# A nanobody on the helix and strands of an Sm domain

The surface covered by the nanobody consisted of the N-terminal helix and neighbouring β-strands of the target, an Sm domain-containing protein from Dothideomycetes. All structures and binding effects here were predicted by computation; none was measured in a laboratory.

Target sequence: MSNERAVGYLTQLIGKTLRITVTDNRMFEGQMKCTDRDRNVILALTHEYRPPSEEAIKKAIAESGSSSVTLPHSSRFMGLVVVPGEHITKIELEDRSLNQPPVL

Starting nanobody: EVQLVESGGGVVQPGGSLRLSCAASGFTFSNSGMYWYRQAAGIERELIASINSYGYTFYVDSVKGRFTISRDNSENTMYLQMNSLRAEDTGLYYCARLGLSGKRFTVISFDQNFYWGQGTLVTVSS

This is the structural model for those sequences.
């Protein structure tokens, strides 16, 4: 997809809450503030979520005796974050029209 | 149900003007971002302009300075004012809204999870 088309889609998201997944599988959830021609995204009020490490997964599998486990992502608040567009693998948009509006 | 109905298309000479309208129903228009696309024969639909619920606008370079997108939330209507029209502006013009999954978060797909109108034809010829 062209950068111009991608920037057009991203402009619609200004003011909305996004979840942005990046190439190292971190996820950033925050309010979309702006974008540029390189599809960089600036998020405010952003939480970073990290997947569990391979060691943590292996340990949980061994302890559970199961072939699979569910582990929570770790999280931290980061405030204002610039997400480089070249690293973005997935963008999710919060649908406030189907849920109660967020308190501002 | 979501409905989008375009109107205002027609035949116009190069350099002329048209104003397109998109009447919307079946969703909370004032909370939704809206898009204008166009499709020339044999080409896939292309984004030309968008406007979000806060009034932020985007235009592709080929229409900047000539087209103006606007919205009237009290009438659930989006507009596209097209000035200085050129032959390459000929095509079927669609309004669109992003379709959502019904979940709190929806993955944005660049392929096609939009609701579309039926389109209004704009022909720019001498």
């Amino acid at each position: 997809m062209s950068n111009e088309r991608a920037v057009g889609y991203l402009t619609q998201l200004i003011g909305k809450t996004l979840r942005i997944t990046v190439t190292d599988n971190r996820m950033f959830e925050g309010q979309m503030k702006c974008t540029d021609r390189d599809r960089n995204v600036i998020l405010a009020l952003t939480h970073e979520y990290r997947p569990p490490s391979e060691e943590a997964i292996k340990k949980a599998i061994a302890e559970s005796g199961s072939s699979s486990v569910t582990l929570p992502h770790s999280s931290r608040f980061m405030g204002l974050v610039v997400v480089p567009g070249e690293h973005i693998t997935k963008i999710e948009l919060e649908d406030r029209s189907l849920n109660q509006p967020p308190v501002l | 149900e979501v409905q989008l109905v375009e109107s205002g298309g027609g035949v116009v000479q190069p350099g002329g003007s048209l104003r397109l309208s998109c009447a919307a129903s079946g969703f909370t228009f004032s909370n939704s971002g809206m898009y204008w696309y166009r499709q020339a024969a044999g080409i896939e639909r292309e984004l030309i302009a968008s406007i979000n619920s806060y009034g932020y606008t985007f235009y592709v370079d080929s229409v900047k300075g000539r087209f103006t997108i606007s919205r009237d939330n009290s009438e659930n209507t989006m507009y596209l004012q097209m000035n200085s029209l050129r032959a390459e502006d000929t095509g079927l013009y669609y309004c669109a809204r992003l379709g959502l999954s019904g979940k709190r978060f929806t993955v944005i797909s660049f392929d096609q999870n939009f609701y579309w109108g039926q389109g209004t034809l704009v022909t720019v010829s001498s």

Numbering ran sequentially along each chain, not by an antibody scheme. Each variant was built on, and compared with, the best design so far, called the template.

## CDR3

Variant L98I/K103S decreased predicted affinity relative to the starting template. It moved a side-chain branch closer to the backbone and removed a positive charge from CDR3. Neither design could be placed reliably on the target, so contacts offered no explanation.

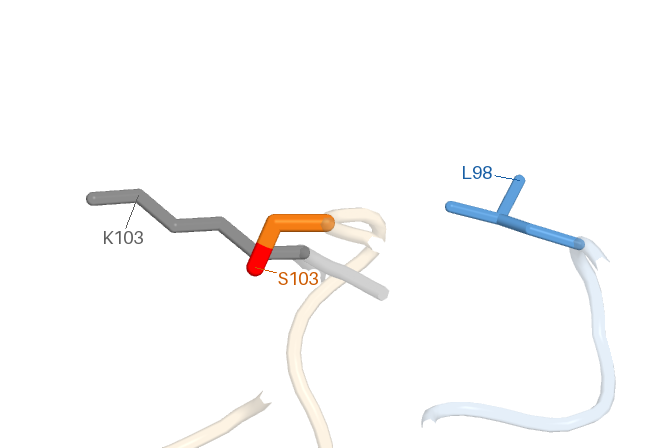
Binder change K103S near target L98, with the old side chain gray, the new one orange and the target residue blue. These views use one predicted model apiece and draw its polar contacts as dashes; only those that persist from model to model count as bonds in the text.

Once F105W/D111G was in the sequence, predicted affinity was higher, and this variant became the template. The binder now adopted a credible pose, with W105 lying against target T17, L18, R19, E29, E92, L93 and E94, while G111 only grazed target Y9. The broad indole plausibly suited a surface spanning several strands, including the aliphatic stems of charged residues. Losing a charge and gaining flexibility at 111 could also have helped, and the two changes were not separated.

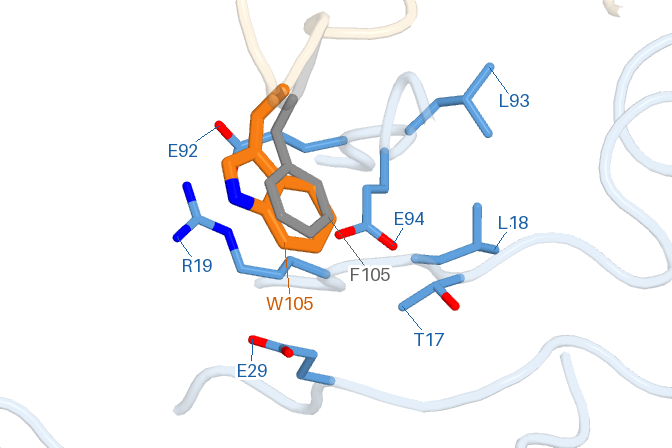
F105W among target T17, L18, R19, E29, E92, L93 and E94.

## CDR2 and the neighbouring loops

Against the target, the Y54H/F58L variant was predicted to perform worse than the template. Binder Y54 had rested on target G15 and K16, and F58 on E4, V7, G8 and T11 of the target helix. With both side chains smaller, no dependable pose remained. Reduced aromatic cover was a reasonable explanation, though either change could have been responsible.

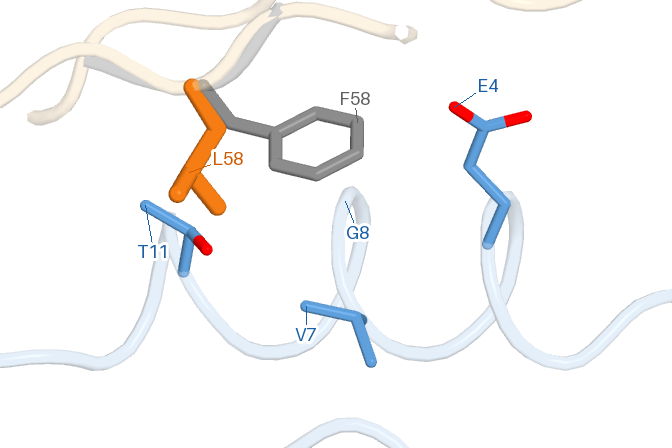
F58L, overlaid on the template's pose, beside target E4, V7, G8 and T11.

The binder bearing T57I/L98I/F114M far outperformed the template in the predictions and replaced it. Direct contacts explained little. Position 57 brushed target T11 before and after, I98 lost a marginal contact with target L93, and M114 gave up the phenylalanine's packing on target Y9. Elsewhere, binder S50 gained a hydrogen bond to target Q12 and F110 settled against target I91, suggesting that the changes together let the loops seat differently.

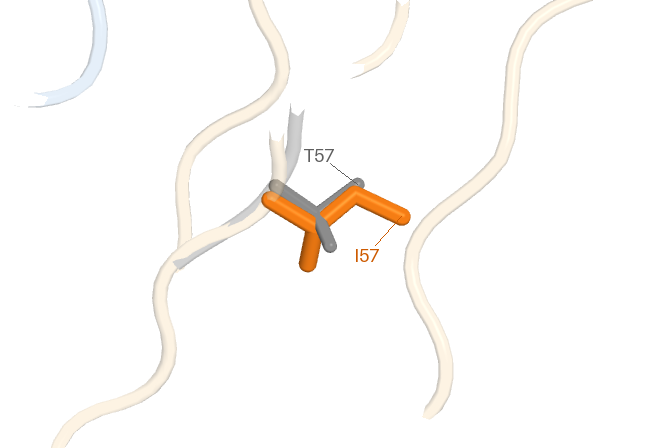
T57I, with no target residue near enough to be drawn.

Variant Y54L/K103S decreased computed affinity relative to the template. Leucine kept the contact with target G15 but not K16, while position 103 still skimmed target D95 and L98. Around target Y9, binder Y37 lost its hydrogen bond and packing as I98, I108 and M114 gained contact. K103S had now appeared in two weaker-predicted variants, which cast suspicion on it without isolating it.

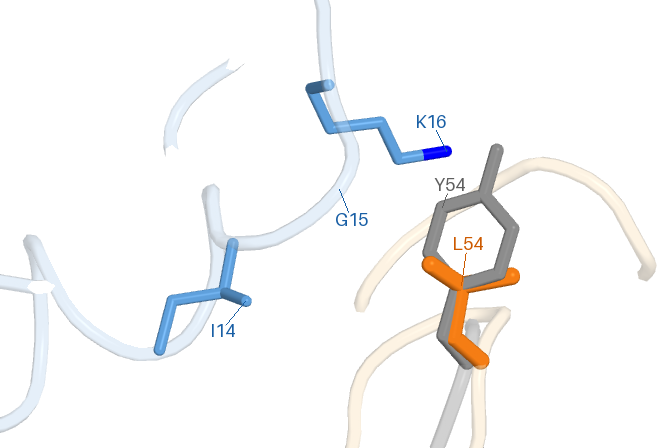
Y54L beside target I14, G15 and K16.

With T28A/I57R/K103E in the sequence, modelled affinity was lower. Position 28 had no lasting contact either way, R57 lost the light touch on target T11, and E103 stayed at the fringe of target D95 and L98. Replacing a positive charge with a negative one near that aspartate may have been unfavorable, but such faint contacts gave little evidence.

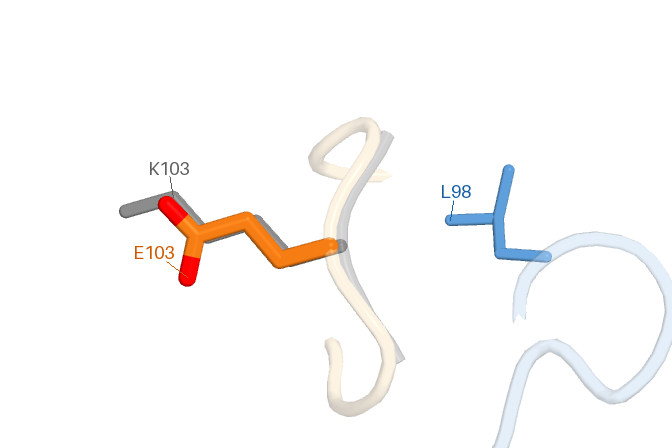
K103E near target L98.

The N31Q/N52H/Y54W variant was predicted to perform far worse than the template, and its placement became uncertain. Binder N52 had packed against target Q12 and hydrogen-bonded to the backbone of T11, Q12 and I14. Binder N31 had grazed target K16 and S97, and Y54 had covered target G15 and K16. A small amide suits the exposed backbone at a helix end; histidine may have spoiled that geometry, or tryptophan may have crowded it.

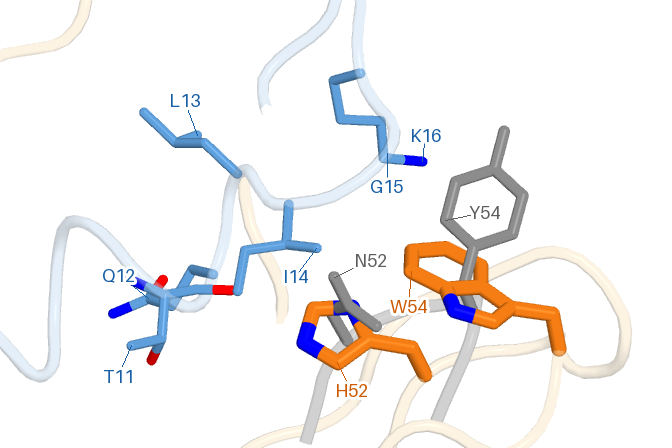
N52H/Y54W along target residues T11 to K16.

The binder bearing I51S/N113R underperformed the template in the calculations. Position 51 kept its backbone hydrogen bond to target Q12, and 113 made no persistent contact in either form. Elsewhere, binder M34 lost its bond to target Q12 and Y37 left target Y9, while Y35 bonded to the Y9 backbone and binder E46 and L47 engaged target R5. This exchange did not clearly explain the result; serine may have removed hydrophobic support beneath CDR2.

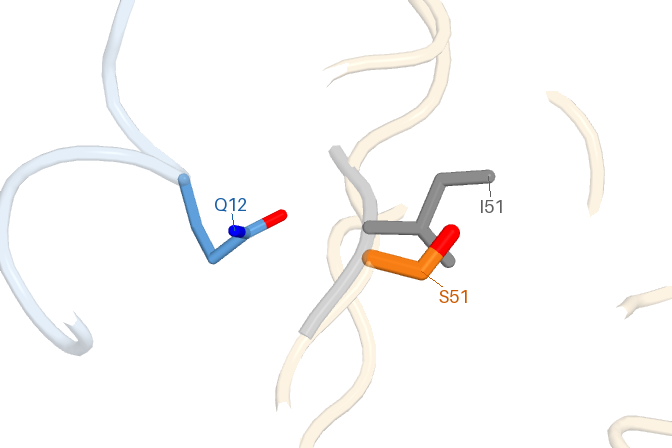
I51S near target Q12.

Variant T28S/F58S greatly decreased predicted affinity relative to the template. Binder F58 had spanned target E4, V7, G8 and T11, whereas serine reached only T11; S28 just brushed target S97. Binder R104 gained a salt bridge with target E29, but F110 lost target I91. Glycine leaves a flat patch on a helix that a ring can cover, so uncovering target G8 was a likely cost.

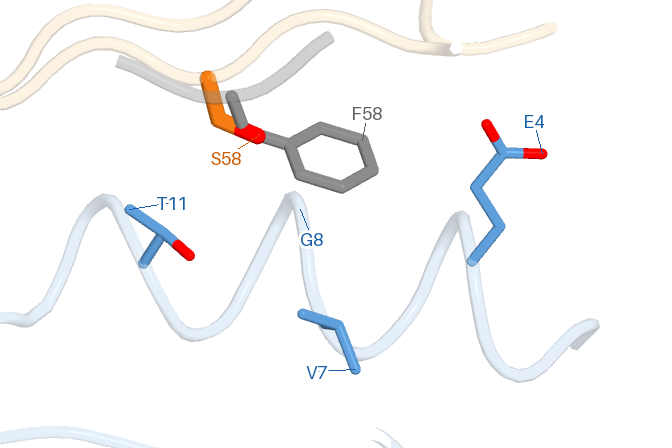
F58S facing target E4, V7, G8 and T11.

## CDR3 and CDR1 around the helix and strand edge

Once T106Y/F110V was introduced, expected affinity was much lower, and no reliable pose was found. Binder T106 had paired backbone to backbone with target L93, and F110 had nestled among target M1, Y9, L10, L13 and I91. Valine was probably too short for that hydrophobic site, although a bulky tyrosine could also have disturbed the strand pairing.

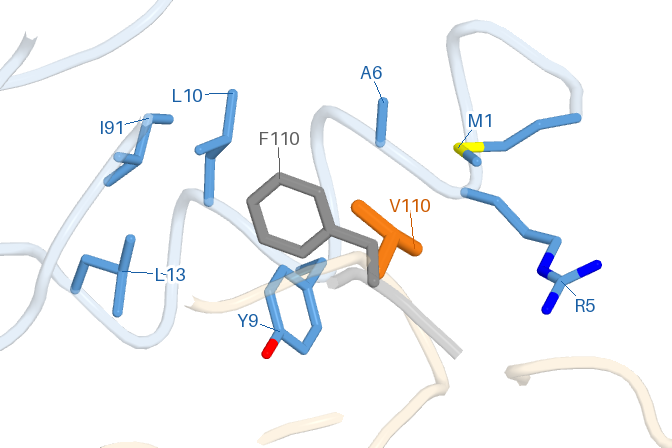
F110V among target M1, R5, A6, Y9, L10, L13 and I91.

Against the target, the G33Y/L100V variant performed far worse than the template in the modelling and could not be positioned with confidence. Binder G33 had lain just within reach of target Q12, and L100 of target L93 and D95. A tyrosine ring may not have fitted beside Q12, though the valine's share was unknown.

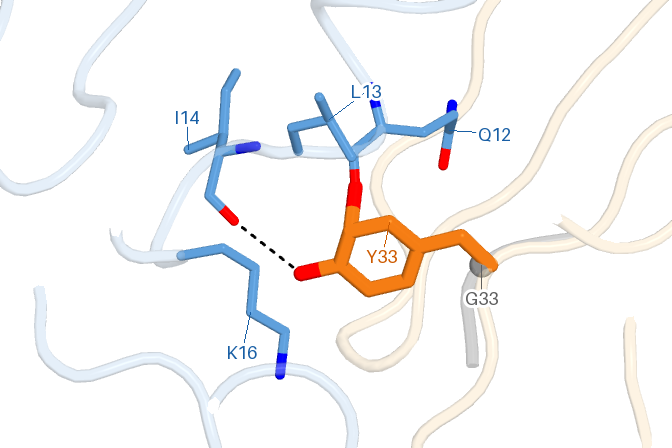
G33Y beside target Q12, L13, I14 and K16.

The binder bearing Y35P/G102L was predicted to underperform the template. Proline retained position 35's packing on target Q12 but lost Y9, and L102 touched target L98 as lightly as glycine had. Binder M34 and Y37 lost their bonds to target Q12 and Y9, respectively, while E46 gained target R5 and Y54 gained target I14. Proline removed both an aromatic ring and a backbone NH, plausibly weakening the strand facing the helix.

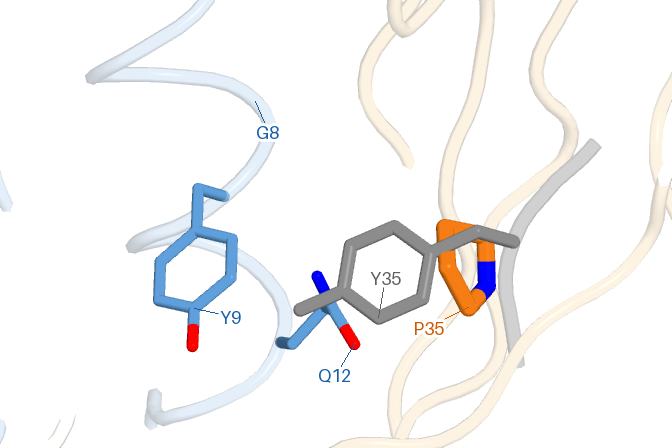
Y35P facing target G8, Y9 and Q12.

Variant L100N/W105D sharply decreased computed affinity relative to the template and left no trustworthy pose. Binder L100 had been peripheral, but W105 had covered the target strands from T17 and R19 across to E94. Aspartate offered little packing surface and would have brought negative charge toward target E29, E92 and E94, making it the likelier cause.

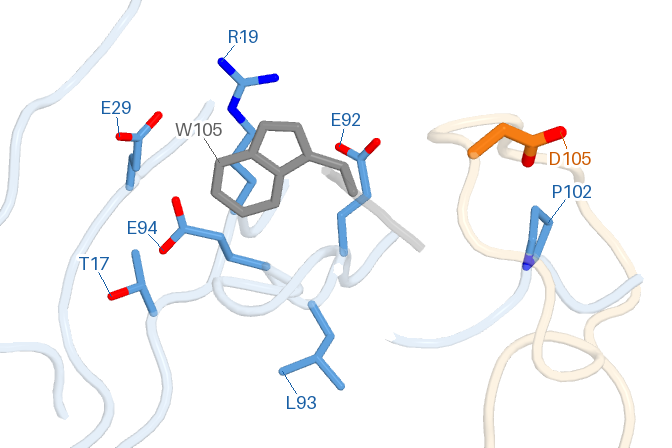
W105D, overlaid on the template's pose, near target T17, R19, E29, E92, L93 and E94.

## The binder's face along the helix

With G33A/Y54L in the sequence, predicted affinity was higher, and both changes were carried into the template. Alanine packed against target Q12, which glycine had only grazed, and position 54 shifted from target G15 and K16 to hydrophobic I14. Binder Y35 bonded to the target Y9 backbone, and E46 formed a salt bridge with target R5. The bonds from binder M34 and Y37 were lost again, so their loss alone could hardly explain the earlier setbacks. A methyl group apparently fitted where tyrosine may have been too large. Y54L had fared worse alongside K103S, which pointed toward G33A without proving its role.

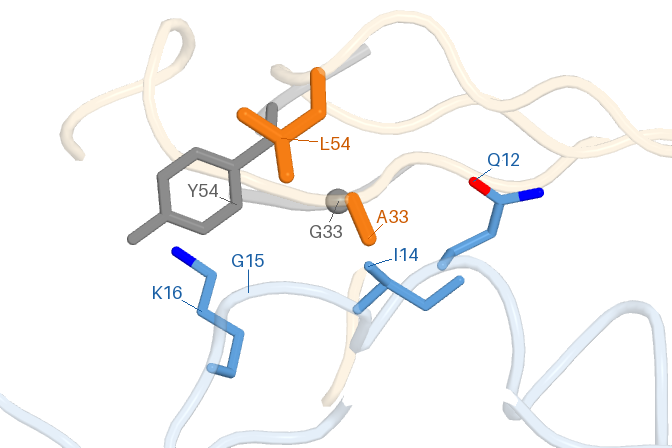
G33A/Y54L beside target Q12, I14, G15 and K16.

The S50Q/I98F variant was computed to perform far worse than the new template, with no convincing pose. Binder S50 had hydrogen-bonded to target Q12 and the G8 backbone, while I98 had by now settled against target Y9 and L93. Both replacements were larger and may have overfilled these close-fitting sites.

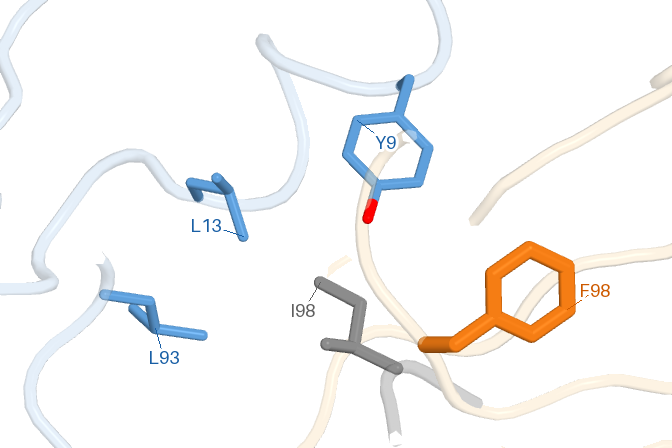
I98F, overlaid on the template's pose, near target Y9, L13 and L93.

The binder bearing F58I/I98L/T106S underperformed the template by a wide predicted margin. Binder I58 kept target G8 but lost E4, and binder L98 merely skimmed target L13 and L93, no longer reaching Y9. S106 preserved the backbone bond to target L93. Binder Y37, N52 and Y56 gained hydrogen bonds, but A33 and E46 lost their packing and Y35 its backbone-directed bond. Even these conservative changes together seemed to loosen the fit along the helix.

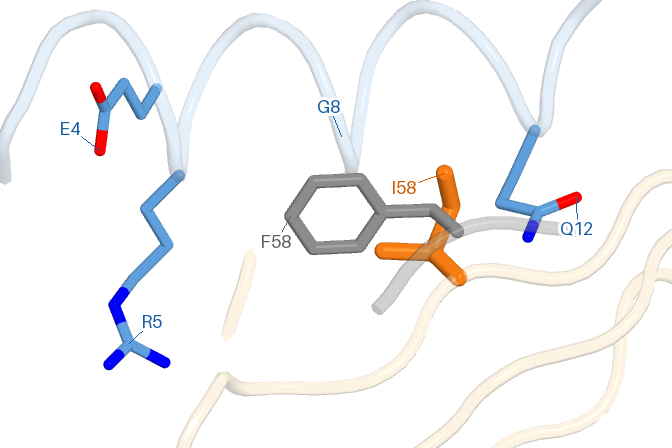
F58I facing target E4, R5, G8 and Q12.

## The whole interface

The best design carried G33A/Y54L/T57I/L98I/F105W/D111G/F114M. It was predicted to bind far better than the start, with moderate confidence in its modelled interface.

Final sequence: EVQLVESGGGVVQPGGSLRLSCAASGFTFSNSAMYWYRQAAGIERELIASINSLGYIFYVDSVKGRFTISRDNSENTMYLQMNSLRAEDTGLYYCARIGLSGKRWTVISFGQNMYWGQGTLVTVSS

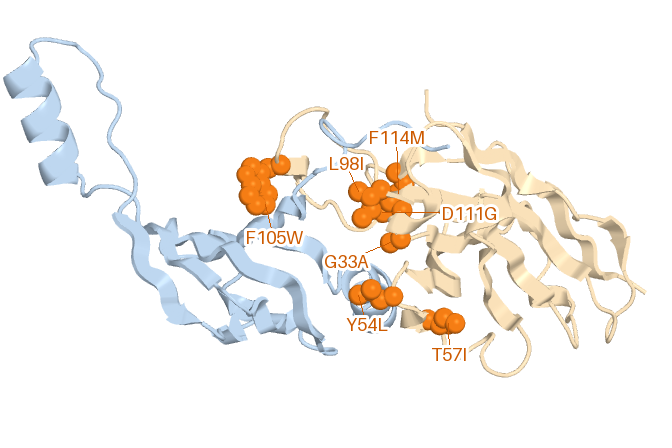
The final complex, with the target pale blue, the binder pale orange and side chains that differ from the start as orange spheres.

Along the target helix, the predictions favored small or compact polar binder residues around target Q12, namely A33, S50 and N52. They also favored aromatic cover, from Y35 on target Y9 and F58 over target G8. Binder L54 met target I14, and framework E46 paired with target R5.

In CDR3, the predictions favored a broad aromatic at 105 over the target strands, backbone pairing from T106 and I108 to target L93 and I91, and hydrophobic I98 and F110 around target Y9. They disfavored variants with bulk at binder 33, 50, 52 or 98, smaller side chains at 58 or 110, proline at 35, or acids at 103 or 105. Because every variant combined changes, these preferences for individual positions remained inferences.